# Shaping a minibinder against a GYD domain protein

The binder covers a mostly helical surface of a GYD domain-containing protein from Pseudomonadota. Phenylalanine, leucine and methionine side chains form an oily patch there, with polar and charged residues at either end.

Target sequence: MPLYLHQWRYKDEQIRQMLENEESSDRADVVRTAIEAFGGTLHGFYYAFGDCDGVAISEFPDETTALSCVMLIYGQGRIQTVRTSTLFTQQATLAAMRQAQDVLHPPQAGSHPSP

Starting 86-residue minibinder: SEKLTKEEAEARLKRAIDAAKVLLAQADEKSEETAKWYMLAISLYVESLLERAEDVDSEEFREFAKKLMRENMPEEFREFFEKNNQ

A model of the two together, with the target as the first chain:
Amino acid sequence: MPLYLHQWRYKDEQIRQMLENEESSDRADVVRTAIEAFGGTLHGFYYAFGDCDGVAISEFPDETTALSCVMLIYGQGRIQTVRTSTLFTQQATLAAMRQAQDVLHPPQAGSHPSP
Amino acid sequence: SEKLTKEEAEARLKRAIDAAKVLLAQADEKSEETAKWYMLAISLYVESLLERAEDVDSEEFREFAKKLMRENMPEEFREFFEKNNQ
Repeated sequence: MPLYLHQWRYKDEQIRQMLENEESSDRADVVRTAIEAFGGTLHGFYYAFGDCDGVAISEFPDETTALSCVMLIYGQGRIQTVRTSTLFTQQATLAAMRQAQDVLHPPQAGSHPSP
Repeated sequence: SEKLTKEEAEARLKRAIDAAKVLLAQADEKSEETAKWYMLAISLYVESLLERAEDVDSEEFREFAKKLMRENMPEEFREFFEKNNQ
């Protein structure tokens, strides 16, 4: 199933609530429950202190399902910005590179050895 | 999985709506915009389920989804839901 990287920034008010109220800071469980209800899996949930506030990796059956879940969570109004990127495994990437190599070096060009 | 029975699609939709109900209850603002995001998100998921479901009437399934959303809509959002589903 496809993997997704989510990177977000919280609204300032959400950050304040998390600092002032420990109960409002358990975002991983909320996100995990939503992802699982949509047939996905949460593989990691991390806070960051840089260009974004949080990072998560999810797995969903398709991109439409992933988008629907992201929209639902974003719709809570706690997130200022979110970026969601499709991730490719190393295996899938290497397979794609071999396919691209076949286009560049068609089989009947077999006199060109691999580096 | 690739294919769903009608019963499996309905069960998945129910789980998603139950989770959405919890998220709506925890929303930062109880606003029309929040309600619109909820309805858009569930509607998009309904279409994803329909693409994978076998032996399911699309209009019947969409009406089932509207009924579930209405039944599980927190009171704070009910007016917005009815306004956008006239």

The binder's first helix lies against target F38, L72 and Q76, and its second runs from target G75 past M71 to T64 and D62. All structures and outcomes here are model predictions, untested by experiment. Each variant is compared with the template, the best design so far.

## 1. A16R

Problem: Binder A16, in the first helix, rests against target F38. What does the swap A16R do?

Solution: Computed binding goes down sharply, and the model finds no reliable placement for the binder. A long, charged side chain probably cannot fit where a methyl group meets the aromatic ring.

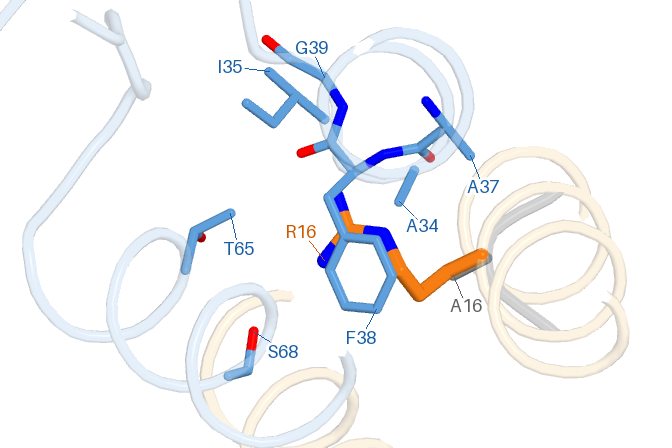
A16R, laid onto the template's pose near target F38 and S68, with the old side chain gray, the new one orange and target residues blue. In every panel, a dashed line is a polar contact in that particular model; some don't hold up in repeat predictions, and the text doesn't count them.

## 2. A20L and A27S

Problem: Binder A20 sits against target L72, while A27, in the loop, grazes target Q76 and R78. How do A20L and A27S fare together?

Solution: The variant ranks far worse, with no dependable binding geometry. Leucine may crowd target L72, but neither swap is tested alone.

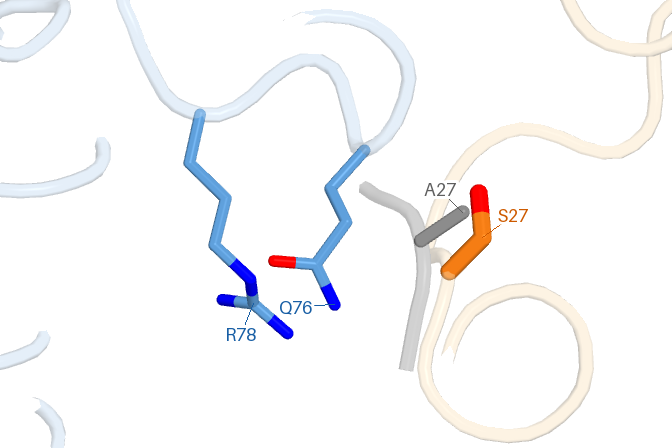
A27S beside target Q76 and R78.

## 3. A16Y and D28Q

Problem: Binder A16 touches target F38. Loop residue D28 lies against target G77 and forms a backbone hydrogen bond with Q76. What follows from A16Y with D28Q?

Solution: The predicted loss is large. Y16 extends to target S68 and L72, and Q28 adds hydrogen bonds to target E13 and R78. However, binder L44 leaves target L67 and S68, and binder Y45 leaves target F38. The tyrosine may displace the second helix, though either swap could be responsible.

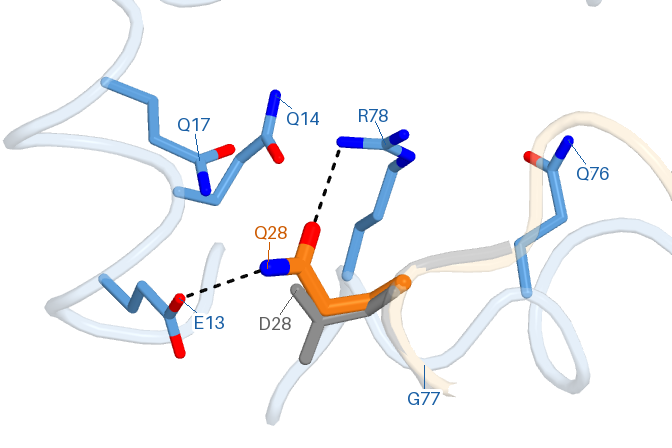
D28Q among target E13, Q76, G77 and R78.

## 4. S48E

Problem: Binder S48, in the second helix, hydrogen-bonds to target D62 and T65 and touches T64. Does S48E suit this polar corner?

Solution: Predicted affinity is much lower. The serine's hydrogen bonds are gone, and glutamate brings its negative charge close to target D62. Repulsion and extra bulk are both plausible causes.

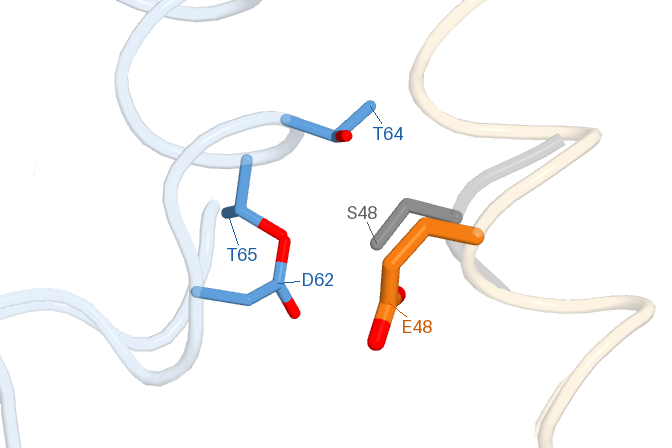
S48E with target D62, T64 and T65.

## 5. L40F

Problem: Binder L40, in the second helix, leans on target M71. What does an aromatic ring do here, in L40F?

Solution: The variant ranks lower. F40 still meets target M71 and finds no new partner. The contacts alone do not explain the drop.

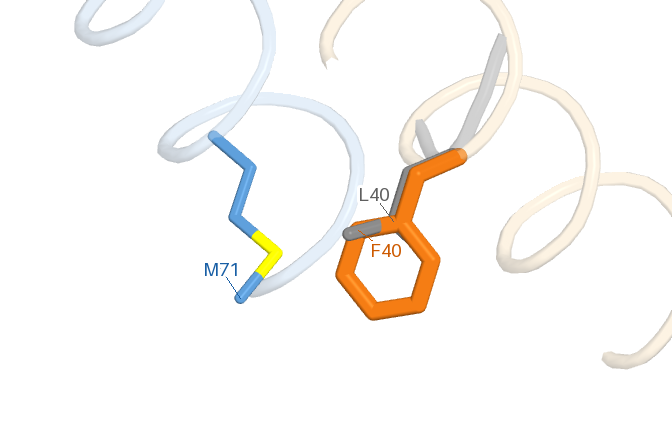
L40F next to target M71.

## 6. L23S and S48L

Problem: Binder L23, in the first helix, contacts target L72 and Q76, while S48 hydrogen-bonds to target D62 and T65. What comes of combining L23S and S48L?

Solution: Computed binding goes down steeply, and no trustworthy complex emerges. Serine probably leaves target L72 less covered, and leucine may be too large beside the target's threonines. Their effects cannot be separated.

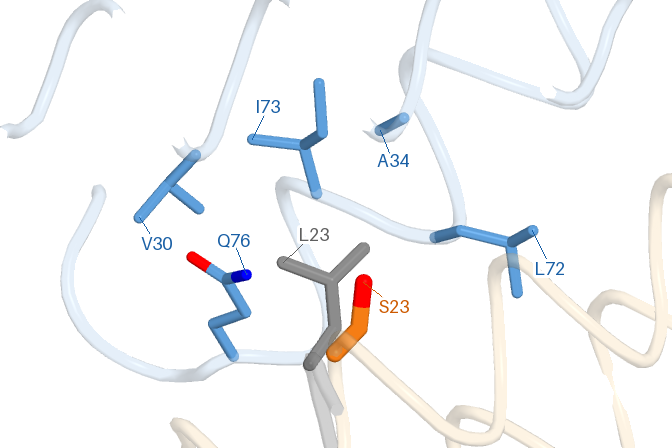
L23S near target V30, A34, L72 and Q76.

## 7. A16E

Problem: Binder A16, against target F38, now becomes acidic. How does A16E compare with the template?

Solution: It ranks far lower, and its position on the target is uncertain. Since both charges do poorly, as does the variant with tyrosine, limited room is a likely common cause, perhaps worsened by burying a charge.

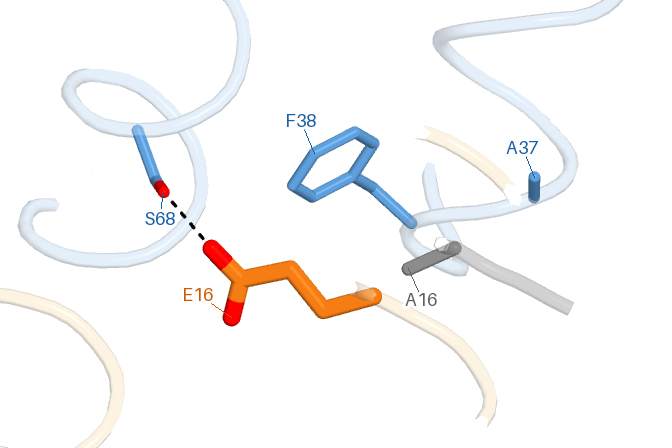
A16E beside target A37, F38 and S68.

## 8. W37I and L40M

Problem: In the second helix, binder W37 covers target M71, Y74 and G75, and L40 also touches M71. What is the effect of W37I with L40M?

Solution: Predicted affinity is about the same, so the template stays. I37 keeps target M71 and G75 but misses Y74, and M40 remains on M71. Nearby contacts shift, with binder D28 gaining a salt bridge to target R78. This patch seems to accept other hydrophobic shapes, although the changes could offset each other.

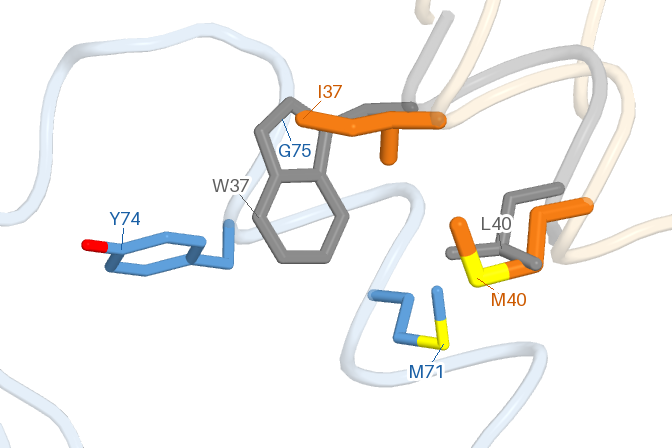
W37I and L40M over target M71, Y74 and G75.

## 9. A27Y

Problem: Binder A27 only brushes target Q76 and R78. What happens with A27Y alone?

Solution: There is a plain predicted loss. Tyrosine lies against target G75 and Q76 and hydrogen-bonds to the backbone of L72, while binder D28 trades its contact with target G77 for a salt bridge to R78. Accommodating the ring may strain the loop; added contacts do not guarantee a better design.

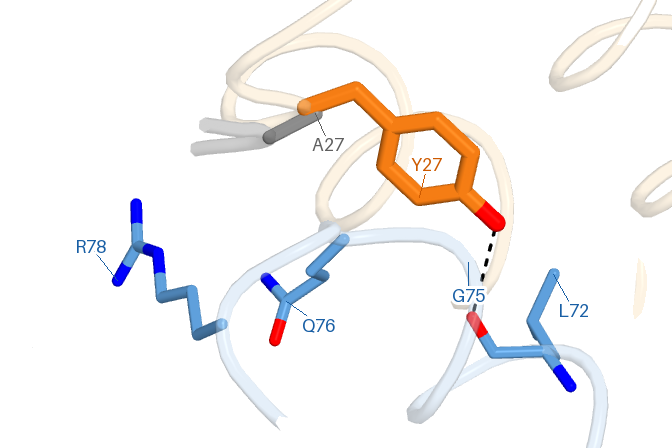
A27Y with target L72, G75, Q76 and R78.

## 10. A19I

Problem: Binder A19, in the first helix, makes glancing contact with target A34 and A37. What does A19I bring?

Solution: The variant ranks much worse, even though isoleucine settles against target T33, A34 and A37. The contacts offer no clear reason. Its branch close to the backbone may fit awkwardly between the helices.

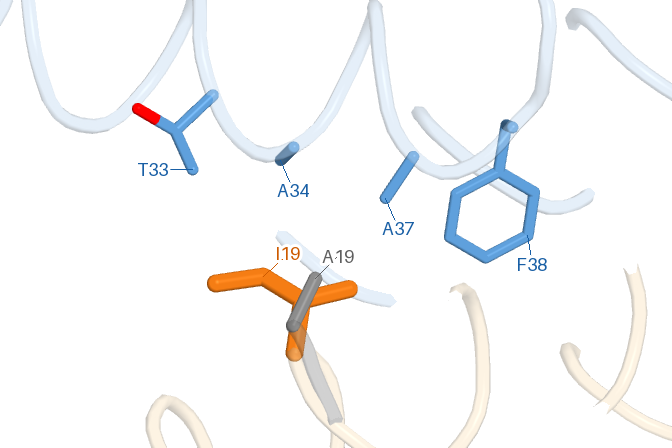
A19I facing target T33, A34, A37 and F38.

## 11. Q26L and Y45H

Problem: Binder Q26 makes a backbone hydrogen bond with target R78, and Y45, in the second helix, lies on target F38 and T65. How do Q26L and Y45H perform?

Solution: Predicted affinity is far lower. L26 preserves the backbone bond, while H45 retains target F38 but loses T65. That points tentatively to the smaller, more polar ring, though Q26L may contribute.

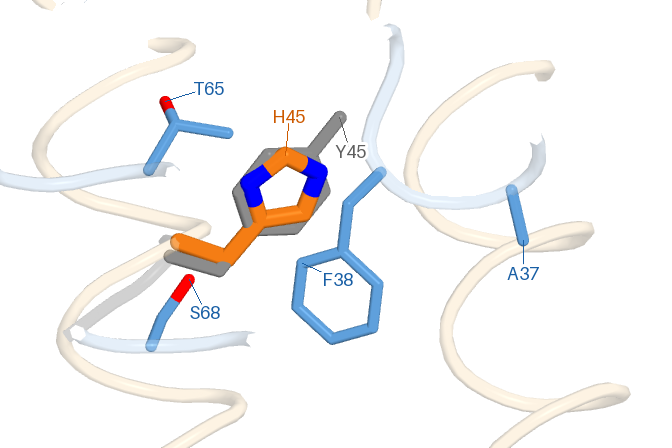
Y45H near target F38, T65 and S68.

## 12. S48A

Problem: S48A removes the binder hydroxyl that hydrogen-bonds to target D62 and T65. Which way does the prediction move?

Solution: Computed binding goes up, and this variant becomes the template. Alanine nestles against target T64 and T65, although the serine's hydrogen bonds and the salt bridge from binder R52 to target D62 disappear. A small nonpolar group probably suits the threonines' methyl groups, without the cost of stripping water from a hydroxyl.

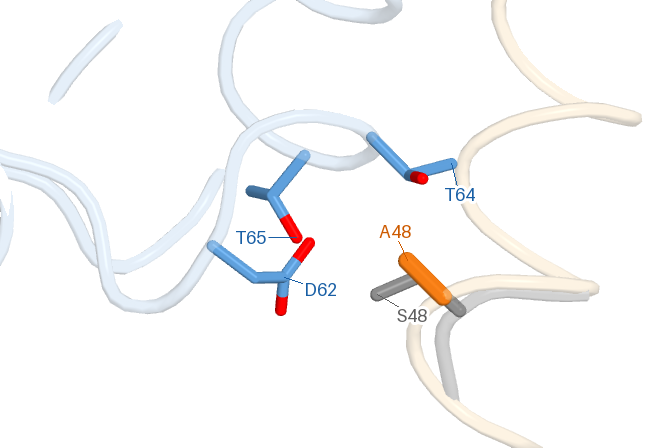
S48A beside target D62, T64 and T65.

## 13. A27Y and A41L

Problem: In the template carrying S48A, binder A27 touches target Q76, and A41, in the second helix, fits against target M71 and L72. What do A27Y and A41L do together?

Solution: The predicted loss is large, and the model cannot place the binder convincingly. A27Y alone cost less on the earlier template, which suggests that leucine adds crowding at the center of the interface.

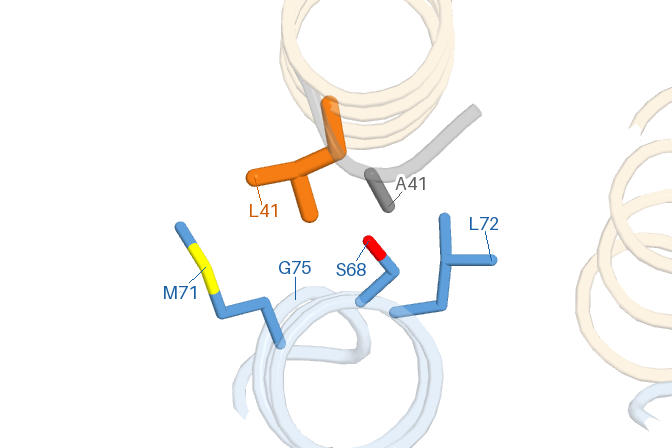
A41L among target S68, M71, L72 and G75.

## 14. D28P and E51K

Problem: Binder D28 touches target G77 and shares a backbone hydrogen bond with Q76. Binder E51, in the second helix, has no consistent target partner. What results from D28P with E51K?

Solution: The variant ranks better, and both swaps join S48A in the template. Proline gives up the backbone bond and rests against target Q76 and R78, while K51 just reaches target T64. Proline may stiffen the loop, and lysine may complement the charge around target D62, but neither can be credited alone.

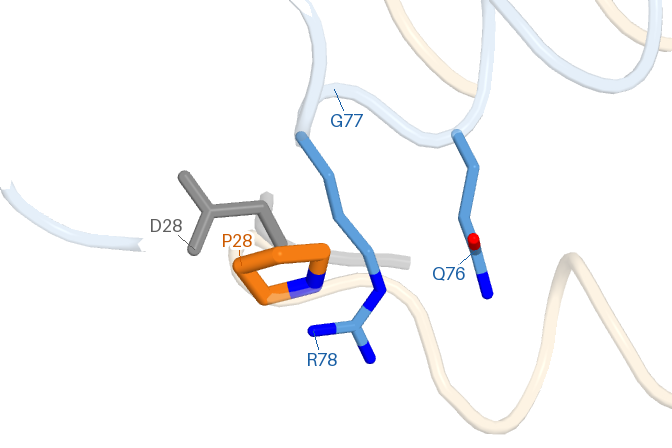
D28P against target Q76, G77 and R78.

## 15. R15I

Problem: Binder R15, in the first helix, skims target A37. What difference does R15I make?

Solution: Computed binding is essentially unchanged, and the swap is not kept. Isoleucine sits more closely on target A37, while binder S1 loses a hydrogen bond to the backbone of target P61. A contact this peripheral probably matters little.

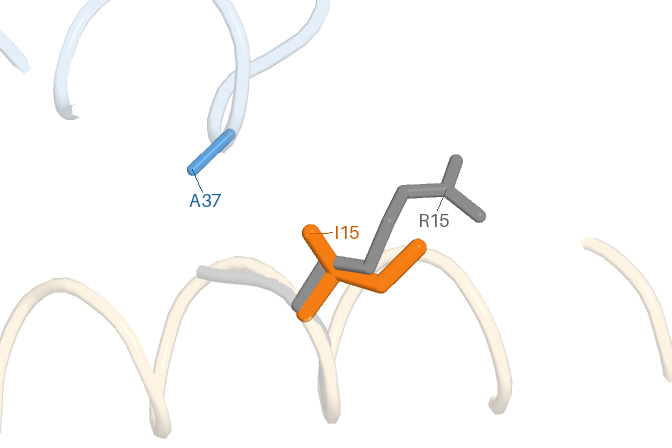
R15I next to target A37.

## 16. A27F and A48K

Problem: Binder A27 lightly touches target Q76, and A48 fits against target T64 and T65. How does the pair A27F and A48K rank?

Solution: It ranks far lower, with no credible docked arrangement. Lysine could in principle pair with target D62, but every variant with a large residue at binder position 48 does poorly, suggesting a shortage of space. The ring at 27 may also hurt, as tyrosine did.

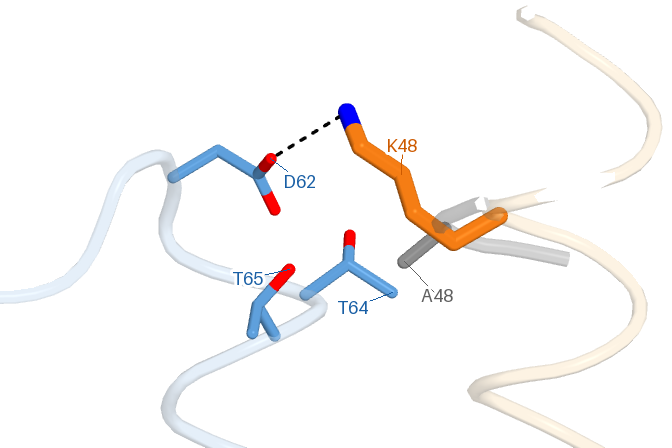
A48K near target D62, T64 and T65.

## 17. A16H and L40N

Problem: Binder A16 meets target F38, and L40 now only grazes target M71. What happens with A16H and L40N?

Solution: Computed binding goes down a long way. Like tyrosine, H16 spreads onto target S68 and L72. N40 has no stable partner, binder W37 loses its packing on target M71, and binder L44 leaves target T64. Crowding at 16 fits the earlier variants, though the polar asparagine may share the blame.

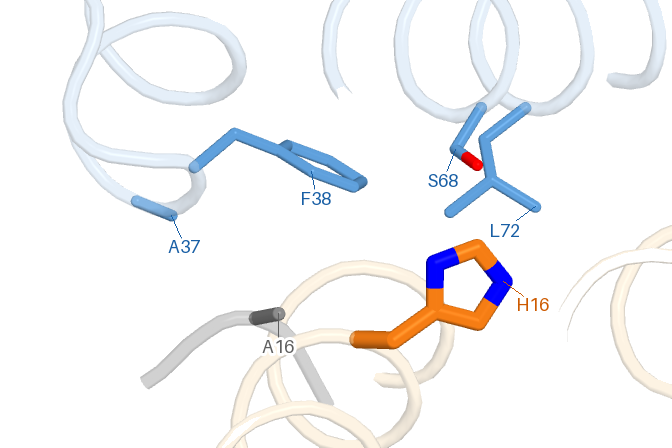
A16H with target A37, F38, S68 and L72.

## 18. A19D and L40M

Problem: Binder A19 is in slight contact with target A34 and A37, as L40 is with target M71. What do A19D and L40M yield?

Solution: The variant ranks about level with the template, and neither swap is kept. D19 touches target T33, A34 and A37, while M40 stays at the fringe of M71. Isoleucine reached the same residues with a large predicted loss, so shape may matter more than polarity at 19, although the template and accompanying swap differ.

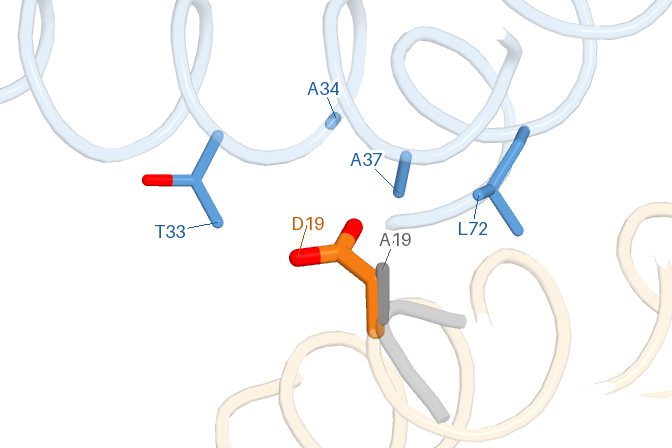
A19D facing target T33, A34 and A37.

## 19. R15L

Problem: Binder R15 makes only marginal contact with target A37. How does R15L fare?

Solution: Predicted affinity holds steady, and the template stays. Leucine touches target A37 just as lightly. With isoleucine also neutral, this position appears to contribute little.

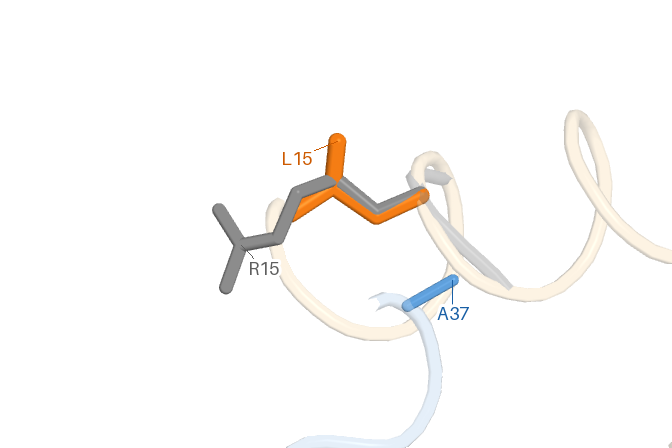
R15L beside target A37.

## What this target wants from a binder

The best design comes from variant 14. It carries D28P, S48A and E51K, ranks far better than the start, and has a confidently predicted interface.

Final sequence: SEKLTKEEAEARLKRAIDAAKVLLAQAPEKSEETAKWYMLAISLYVEALLKRAEDVDSEEFREFAKKLMRENMPEEFREFFEKNNQ

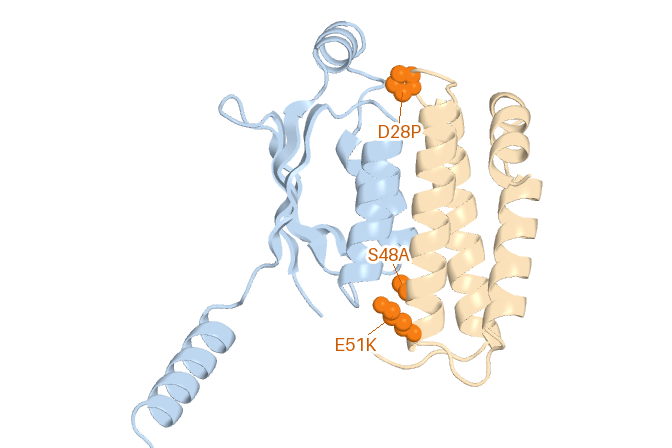
The final complex, with the target pale blue, the binder pale orange and the side chains that differ from the start shown as orange spheres.

The predictions favor small side chains where the helices approach the target closely. Alanine is preferred at binder position 16, against target F38, and at 48, against target T64 and T65. The same probably holds at 20 and 41, beside target L72, though those were changed only in pairs.

Larger hydrophobic residues carry the surrounding interface: binder L23 on target L72 and Q76, W37 on target M71, Y74 and G75, L44 on target T64, L67 and S68, and Y45 on target F38 and T65. At one end, the backbone of binder Q26 hydrogen-bonds to target R78, and proline at 28 is favored in combination with lysine at 51. Position 15 tolerates substitution, as does 37 when isoleucine comes with methionine at 40.

The predictions argue against bulk or charge at binder positions 16 and 48, aromatic rings at 27 and 40, and isoleucine at 19. Overall, they favor a close fit over extra contacts, even at the price of a hydrogen bond or salt bridge.